Reading side-chain changes in a minibinder against a DUF1934 protein

The target is a DUF1934 domain-containing protein from Bacillaceae, possibly one domain of it: MNGEKESYELKLSGQFYEKSSGFFLKYDEVQEEGTIHTIVKFSQNEALILRSGAVKMRLPFHVDEQQNGSYDSPYGALLLSTQTNTLVHECTYNEQTVQGMLKLNYNLLMQESPVGTYRMNITFQGA

The starting binder has 77 residues: NDFEYPAVLDKDSTLEFDEKAIKSVFAKQFKKYIKDPGELEKYVYKKYLIFVATQFDKLAARFERYQKGGTKRRRSR

In silico complex, binder last:
């Protein structure tokens, strides 16, 4: 693959939620075209990244099988596919606060063409 | 069991991506609707940048620095 490699660290304010269906991180990112609202859901063997606002995309992940999502455009949706290489997460509670981590590494395909490899590590701490 | 906490997130990401492949996918989809080659190329490049930025916040950070001139805003570290 003839591509670029970039690494990057970002500190954000957001929200952490625990629901019966799993754990959620919610945060906003300011972009030139507007704000991107991101929800990251994760559970034992699955994760889901939803982005809305300046972009609209859905990226599902499963440790054992390729998942299909989408990237919306004014000219129709594009198929996204994820091949999960690593999904690891931990959450630890201290009275009324939480800390934890999510490691998600995957290959991304667009319209069935490989387009990249992504490693995402999030640590979070209750404020 | 439903808990909600304000949180600080430290997101550390590494992306290896194929610009040509991403642009090719966008161009193939959008050429059905944008007939002028110049406008197609500009739109494809814009969508490519936004797509990559959604993984890393790169577009917003780059745009903010450019717009601010002598005053920079930091998202990192």
């Amino acid at each position: 693959m003839n591509g670029e490699k970039e690494s990057y660290e970002l500190k954000l304010s957001g929200q952490f939620y625990e629901k019966s269906s799993g754990f959620f991180l919610k945060y906003d990112e300011v972009q030139e075209e507007g704000t991107i609202h991101t929800i990251v859901k994760f559970s034992q063997n699955e994760a889901l990244i939803l982005r809305s606002g300046a972009v609209k995309m859905r990226l599902p992940f499963h440790v054992d099988e390729q998942q299909n999502g989408s990237y919306d455009s004014p000219y129709g949706a594009l198929l996204l596919s994820t091949q999960t290489n690593t999904l690891v997460h931990e959450c630890t509670y201290n009275e009324q606060t939480v800390q934890g981590m999510l490691k998600l590494n995957y290959n991304l395909l667009m319209q069935e063409s490989p387009v990249g490899t992504y490693r995402m590590n999030i640590t979070f701490q209750g404020a | 069991n439903d808990f909600e906490y304000p949180a600080v997130l430290d997101k550390d990401s590494t992306l290896e991506f194929d610009e040509k492949a991403i642009k090719s996918v966008f161009a193939k989809q959008f050429k059905k609707y944008i007939k002028d080659p110049g406008e197609l190329e500009k739109y494809v490049y814009k969508k490519y940048l936004i797509f990559v930025a959604t993984q890393f916040d790169k577009l917003a950070a780059r745009f903010e620095r450019y717009q601010k001139g002598g005053t920079k805003r930091r998202r990192s570290r």

The binder threads a long strand, Tyr5 to Asp18, between target strands and pairs with them through backbone hydrogen bonds. Its first two helices cover a largely hydrophobic patch around target Tyr71, Leu78 and Met110, and the following loop lies by target Tyr8, Glu29 and Gln31. All structures and binding effects here come from computation rather than measurement. Each candidate is made from, and compared with, the template, meaning the best design so far.

What does D57H do, given that binder Asp57 sits in that loop against the like charge of target Glu29? Computed binding is about unchanged, and the template stays. His57 hydrogen-bonds to Glu29 and touches target Tyr8 and Leu10, so the contacts look better and do not explain the tie.

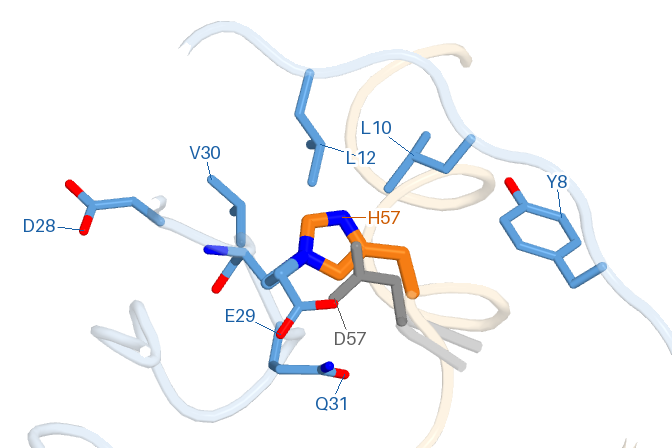
D57H near target Tyr8, Leu10 and Glu29, with the old side chain gray, the new one orange and target residues blue. Here and below, any dashes link polar atoms that lie close in one sampled model; a bond that most other predictions lack is treated as absent in the text.

How does V25W fare in the first helix, where binder Val25 rests against target Met110 and Gln111? This candidate scores below the template. Trp25 keeps both neighbors and reaches target Leu78, but binder Gln29 loses its hydrogen bond to the backbone of target Tyr75. The bulky ring may disturb how the helix sits.

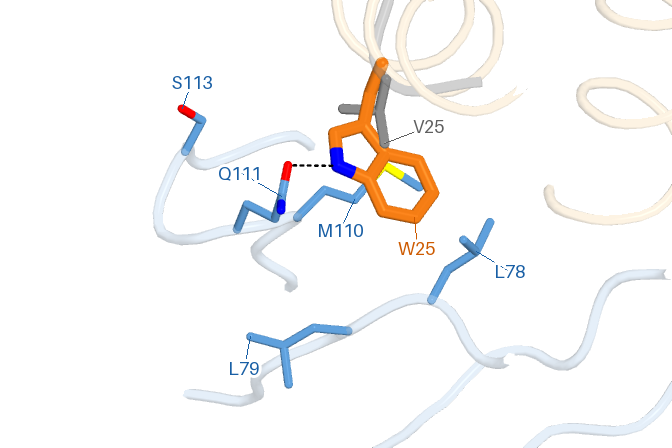
V25W beside target Leu78, Met110 and Gln111.

What if F17T and F26I come together? Binder Phe17, on the strand, lies against target Glu4 and Glu6, while Phe26, in the first helix, meets target Tyr71, Leu78 and Met110. The predicted effect is negative. Thr17 keeps only the backbone bond to target Glu4, and Ile26 merely grazes Leu78 and Met110. Lost aromatic packing is the likely cost, though it cannot be divided between the mutations.

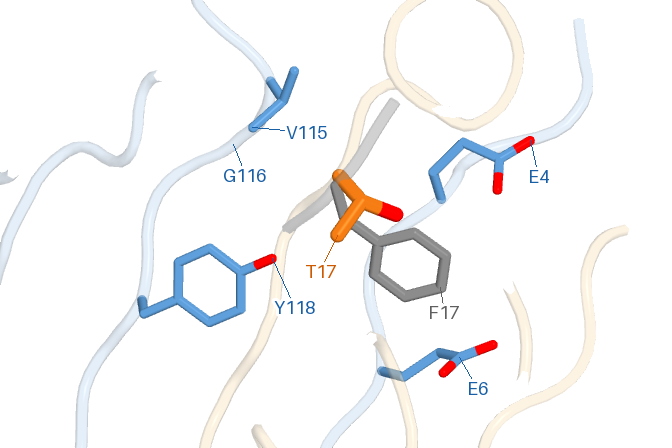
F17T with target Glu4, Glu6 and Tyr118.

What follows from pairing T14Q with V25M? On the binder strand, Thr14 touches target Lys5, hydrogen-bonds to Ser7 and pairs with the backbone of Arg119; binder Val25 contacts target Met110 and Gln111. Computed binding goes down sharply. The candidate cannot be placed reliably on the target, so there are no contacts to explain the drop, and neither mutation can be singled out.

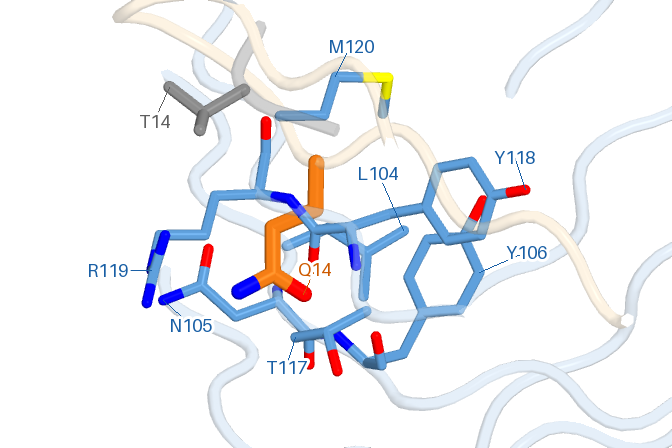
T14Q laid onto the template's pose, with target Thr117, Tyr118 and Arg119.

How about D18R at the end of the strand, where binder Asp18 touches target Met1 and pairs with the backbone of Val115? The candidate scores far below the template. Its position on the target is uncertain, so it is only a guess that the longer side chain or reversed charge unsettles the junction of strand and helix.

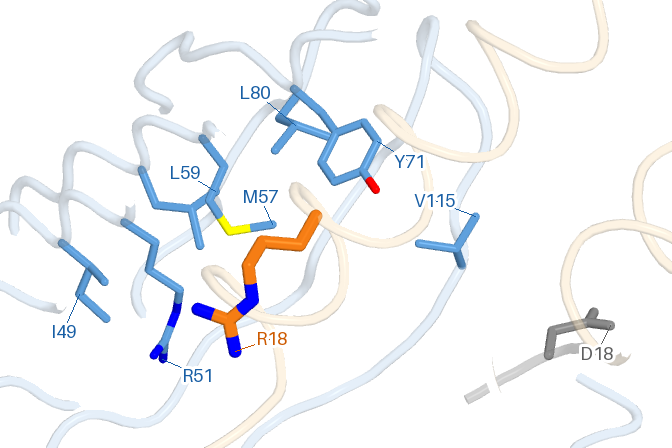
D18R overlaid on the template's pose, with target Met57, Tyr71 and Val115.

What does F51L do in the second helix, where binder Phe51 nestles among target Tyr71, Leu80, Leu108 and Met110? Computed binding goes down. Leu51 still meets Tyr71 and Met110 but no longer reaches the two target leucines. Hydrophobic character alone seems insufficient here without the reach of the ring.

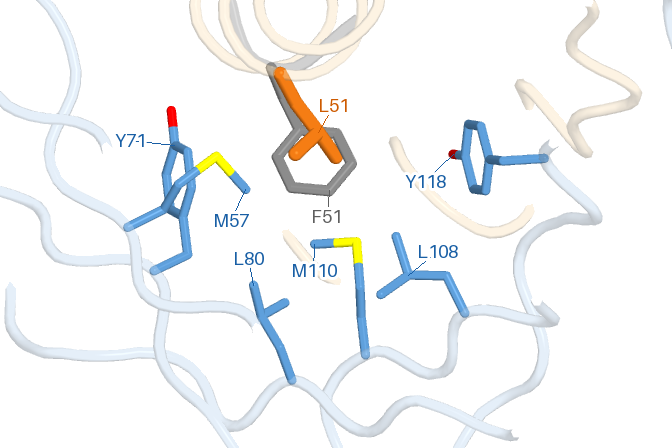
F51L among target Tyr71, Leu80, Leu108 and Met110.

And if A7E accompanies F51S? Binder Ala7 pairs its strand backbone with target Gly14, and binder Phe51 fills the hydrophobic patch just described. The pair scores below the template. The binder shifts: Glu7 forms a salt bridge with target Lys11 and bonds to Gln125, Ser51 touches only target Val55, and the binder's N-terminus loses its hold on target Tyr17 through Lys19. A small polar residue probably serves the patch poorly, in line with F51L, although either mutation could contribute.

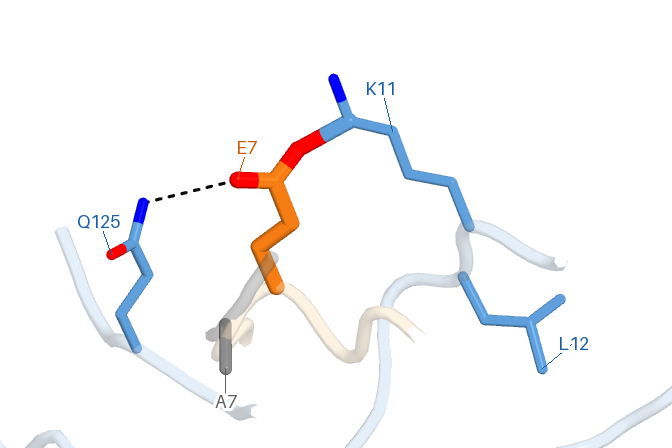
A7E near target Lys11 and Gln125, with the old binder laid onto the new pose.

What happens with F17S alone, which replaces the binder ring lying along target Glu4 and Glu6? The predicted effect is strongly negative, and no dependable arrangement of the complex emerges. The ring may help hold this end of the strand in place. Why the earlier candidate carrying Thr17 suffers less is unclear, though threonine does generally suit strands better than serine.

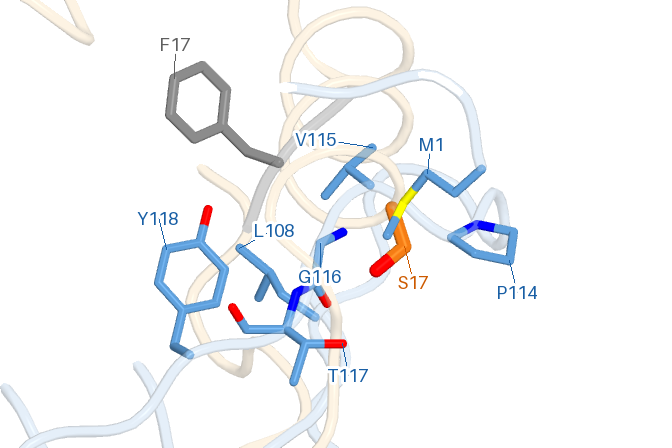
F17S set onto the template's pose, with target Val115, Gly116 and Tyr118.

How do L59S and R77Q fare together? Binder Leu59, in the loop after the second helix, leans on target Gln31, while the binder's terminal Arg77 only brushes target Glu9. Computed binding goes up by a large margin, and both mutations enter the template. Ser59 stays against Gln31 and adds a backbone hydrogen bond to it, while Gln77 has no lasting contact. Nearby, binder Asp57 now touches target Tyr27, although binder Lys11 loses its hydrogen bond to that residue. A small polar side chain may let the loop settle more closely, but neither mutation is tested alone.

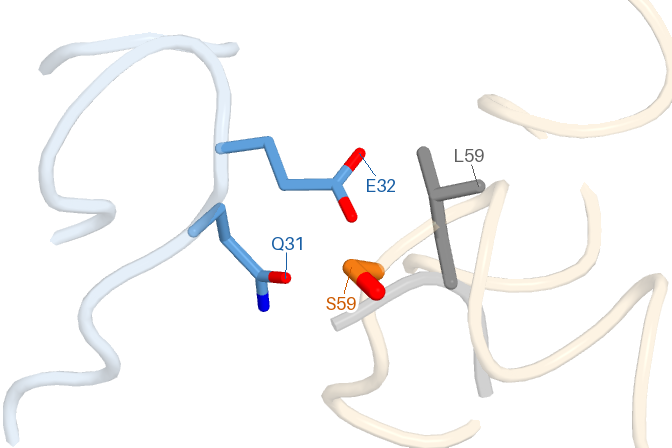
L59S beside target Gln31 and Glu32.

What comes of T54W in the second helix, where binder Thr54 touches target Arg51? It scores below the new template. Trp54 spreads across target Gln31, Glu33, Ile36 and Val55 and makes a backbone hydrogen bond to Arg51. These added contacts do not explain the decline, and they show that touching more of the target need not improve predicted binding.

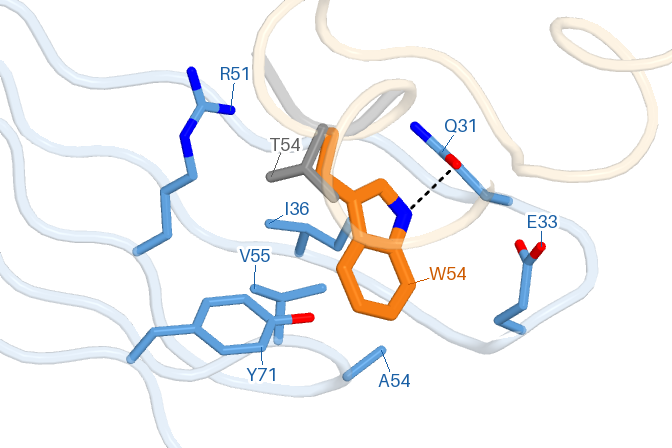
T54W with target Gln31, Glu33, Ile36, Arg51 and Val55.

What is the effect of A21Y with K58E? Binder Ala21, in the first helix, lightly skims target Pro114 and Val115, and binder Lys58, in the loop, lies against target Tyr8. Computed binding goes down steeply. Tyr21 hydrogen-bonds to target Ser113 and contacts Val115, while Glu58 bonds to target Tyr8 and, through its backbone, Gln31. Meanwhile binder Asp18 and Val25 lose packing against target Val115 and Gln111, respectively. The tyrosine may crowd its neighbors, or the glutamate may be repelled by target Glu29; this candidate cannot separate the two.

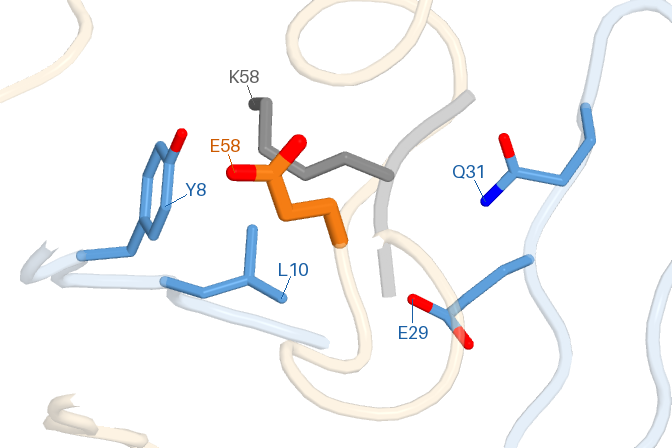
K58E near target Tyr8, Glu29 and Gln31.

How does F17W compare, given that binder Phe17 touches target Glu4 and Glu6 and pairs with the Glu4 backbone? It scores far below the template. Trp17 contacts target Glu4 and Tyr118, but the binder shifts and that backbone pairing disappears, as do the hydrogen bonds from binder Pro6 to target Ala127 and binder Thr14 to target Ser7. Taken with the smaller replacements, this suggests a position fitted to phenylalanine's size and shape.

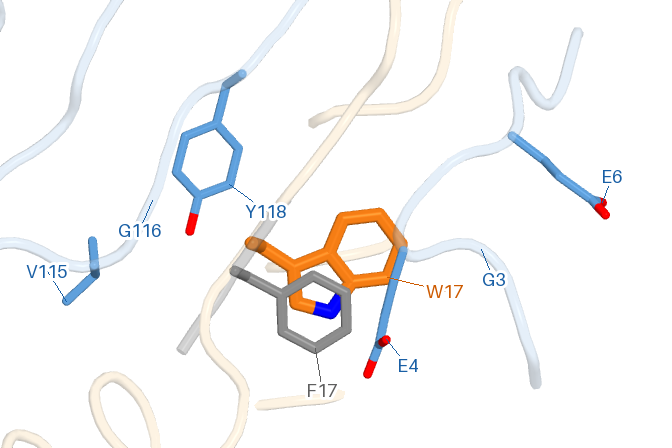
F17W beside target Glu4, Glu6 and Tyr118.

What does R74Q change in the binder's tail, where Arg74 has no persistent partner on the target? The predicted effect is roughly neutral, and the mutation is not carried forward. Gln74 finds no regular partner either, which is probably why the swap matters so little.

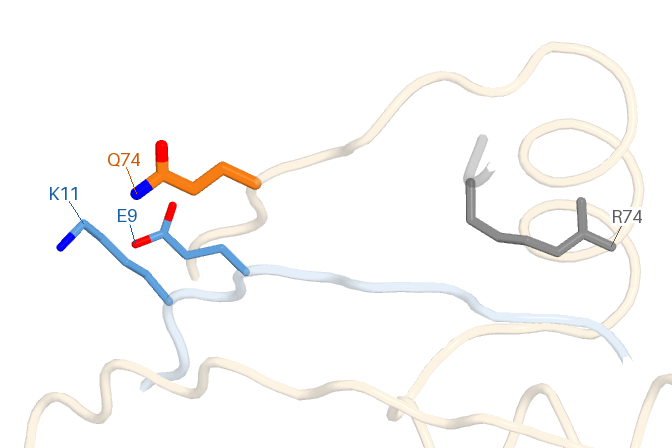
R74Q with target Glu9 and Lys11, the old binder laid onto the new pose.

How does the charge reversal K11E play out? Binder Lys11, midway along the strand, pairs with the backbone of target Leu10, contacts Met120 and Ile122, and sits near the like charge of target Arg51. Computed binding goes down a long way, and the binder has no trustworthy placement. Although glutamate might be expected to attract Arg51, lysine's longer hydrocarbon stretch may matter more beside those hydrophobic residues.

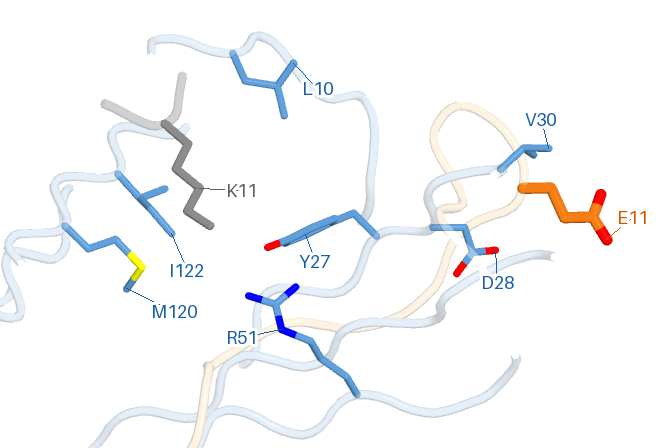
K11E laid onto the template's pose, with target Leu10, Arg51, Met120 and Ile122.

What about Y5W together with F30L? Binder Tyr5 begins the strand, pairing with target Phe16 and touching Tyr93, Thr97 and Val98; binder Phe30, in the first helix, meets target Tyr75. The predicted effect is negative. Trp5 keeps its neighbors and adds hydrogen bonds to the backbone of target Asn94 and Thr97, and Leu30 still meets Tyr75. Binder Thr54 loses contact with target Arg51, and binder Asp57 comes near the like charge of target Glu29. These indirect changes may contribute, but the contacts do not clearly implicate either mutation.

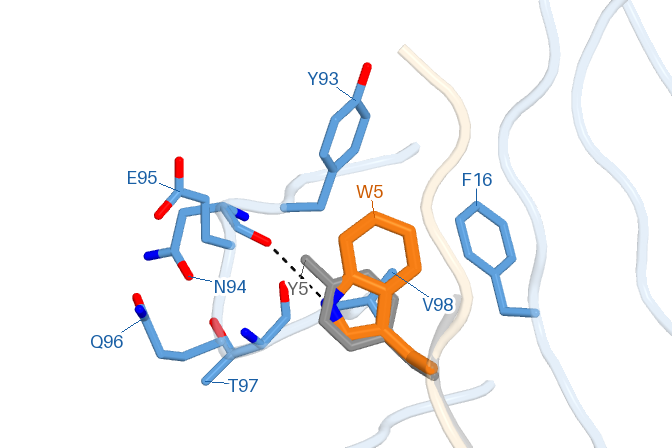
Y5W among target Phe16, Tyr93, Asn94, Thr97 and Val98.

Where does L15K lead, when binder Leu15 pairs its strand backbone with target Glu6 and rests against Tyr118? The candidate scores far below the template. The complex is too uncertain to read contacts from, but a charge in place of a hydrophobic contact plausibly makes the strand harder to seat.

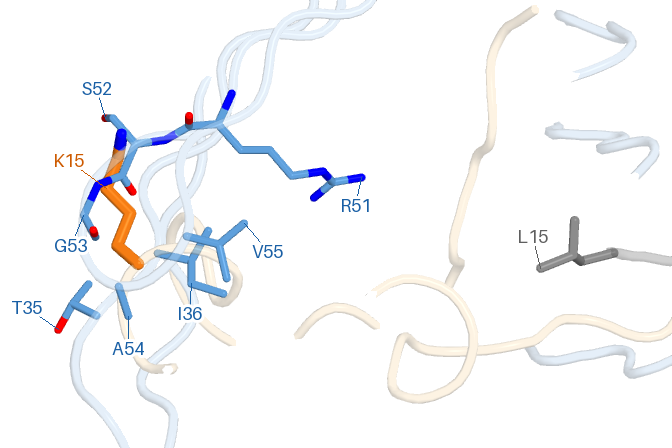
L15K overlaid on the template's pose, with target Ile36, Arg51 and Val55.

What does K58I do in the loop, where binder Lys58 lies against target Tyr8? Computed binding goes up, and the mutation joins the template. Ile58 touches both Tyr8 and Leu10 of the target and makes a backbone hydrogen bond to Gln31. Elsewhere, binder Asp10 gains a salt bridge with target Lys11, and binder Gln55 meets target Met57. Since the Glu58 candidate also has the Gln31 bond, the hydrophobic fit against Tyr8 and Leu10 is the likelier reason for the gain.

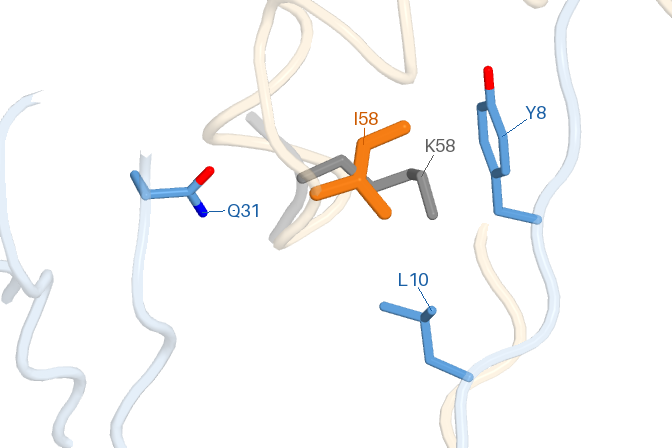
K58I beside target Tyr8, Leu10 and Gln31.

The best design overall carries K58I, L59S and R77Q, scores far above the start and has a confidently predicted interface: NDFEYPAVLDKDSTLEFDEKAIKSVFAKQFKKYIKDPGELEKYVYKKYLIFVATQFDISAARFERYQKGGTKRRRSQ

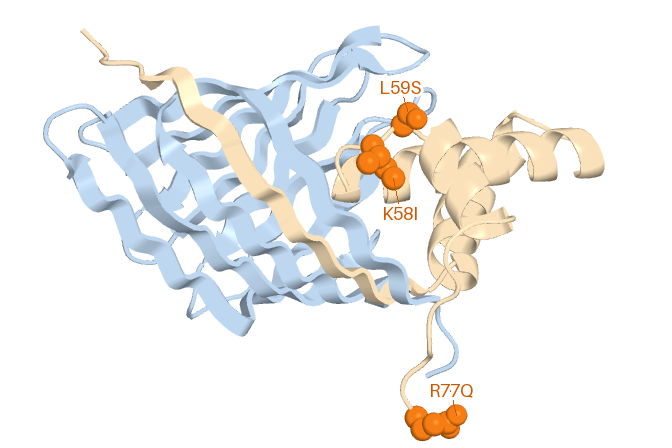
The whole final complex, with the target pale blue, the binder pale orange and the side chains that differ from the start as orange spheres.

For this target, the predictions favor a long binder strand paired along both edges, with Lys11 against target Met120 and Ile122, Leu15 against target Tyr118, and Phe17 along target Glu4 and Glu6. Over the hydrophobic patch around target Tyr71 and Met110, they favor the full ring of binder Phe51 and probably Phe26, which is changed only as part of a pair. In the binder loop, they favor hydrophobic Ile58 facing target Tyr8 and Leu10, and small, polar Ser59 beside target Gln31, though the serine's benefit is seen only together with R77Q.

The predictions argue against reversing the charge at binder positions 11 or 18, putting lysine at 15, making 17 smaller or larger, shrinking 51, or placing tryptophan at 25 or 54. Overall, they favor preserving the strand and the aromatic packing while fitting the loop closely to the target.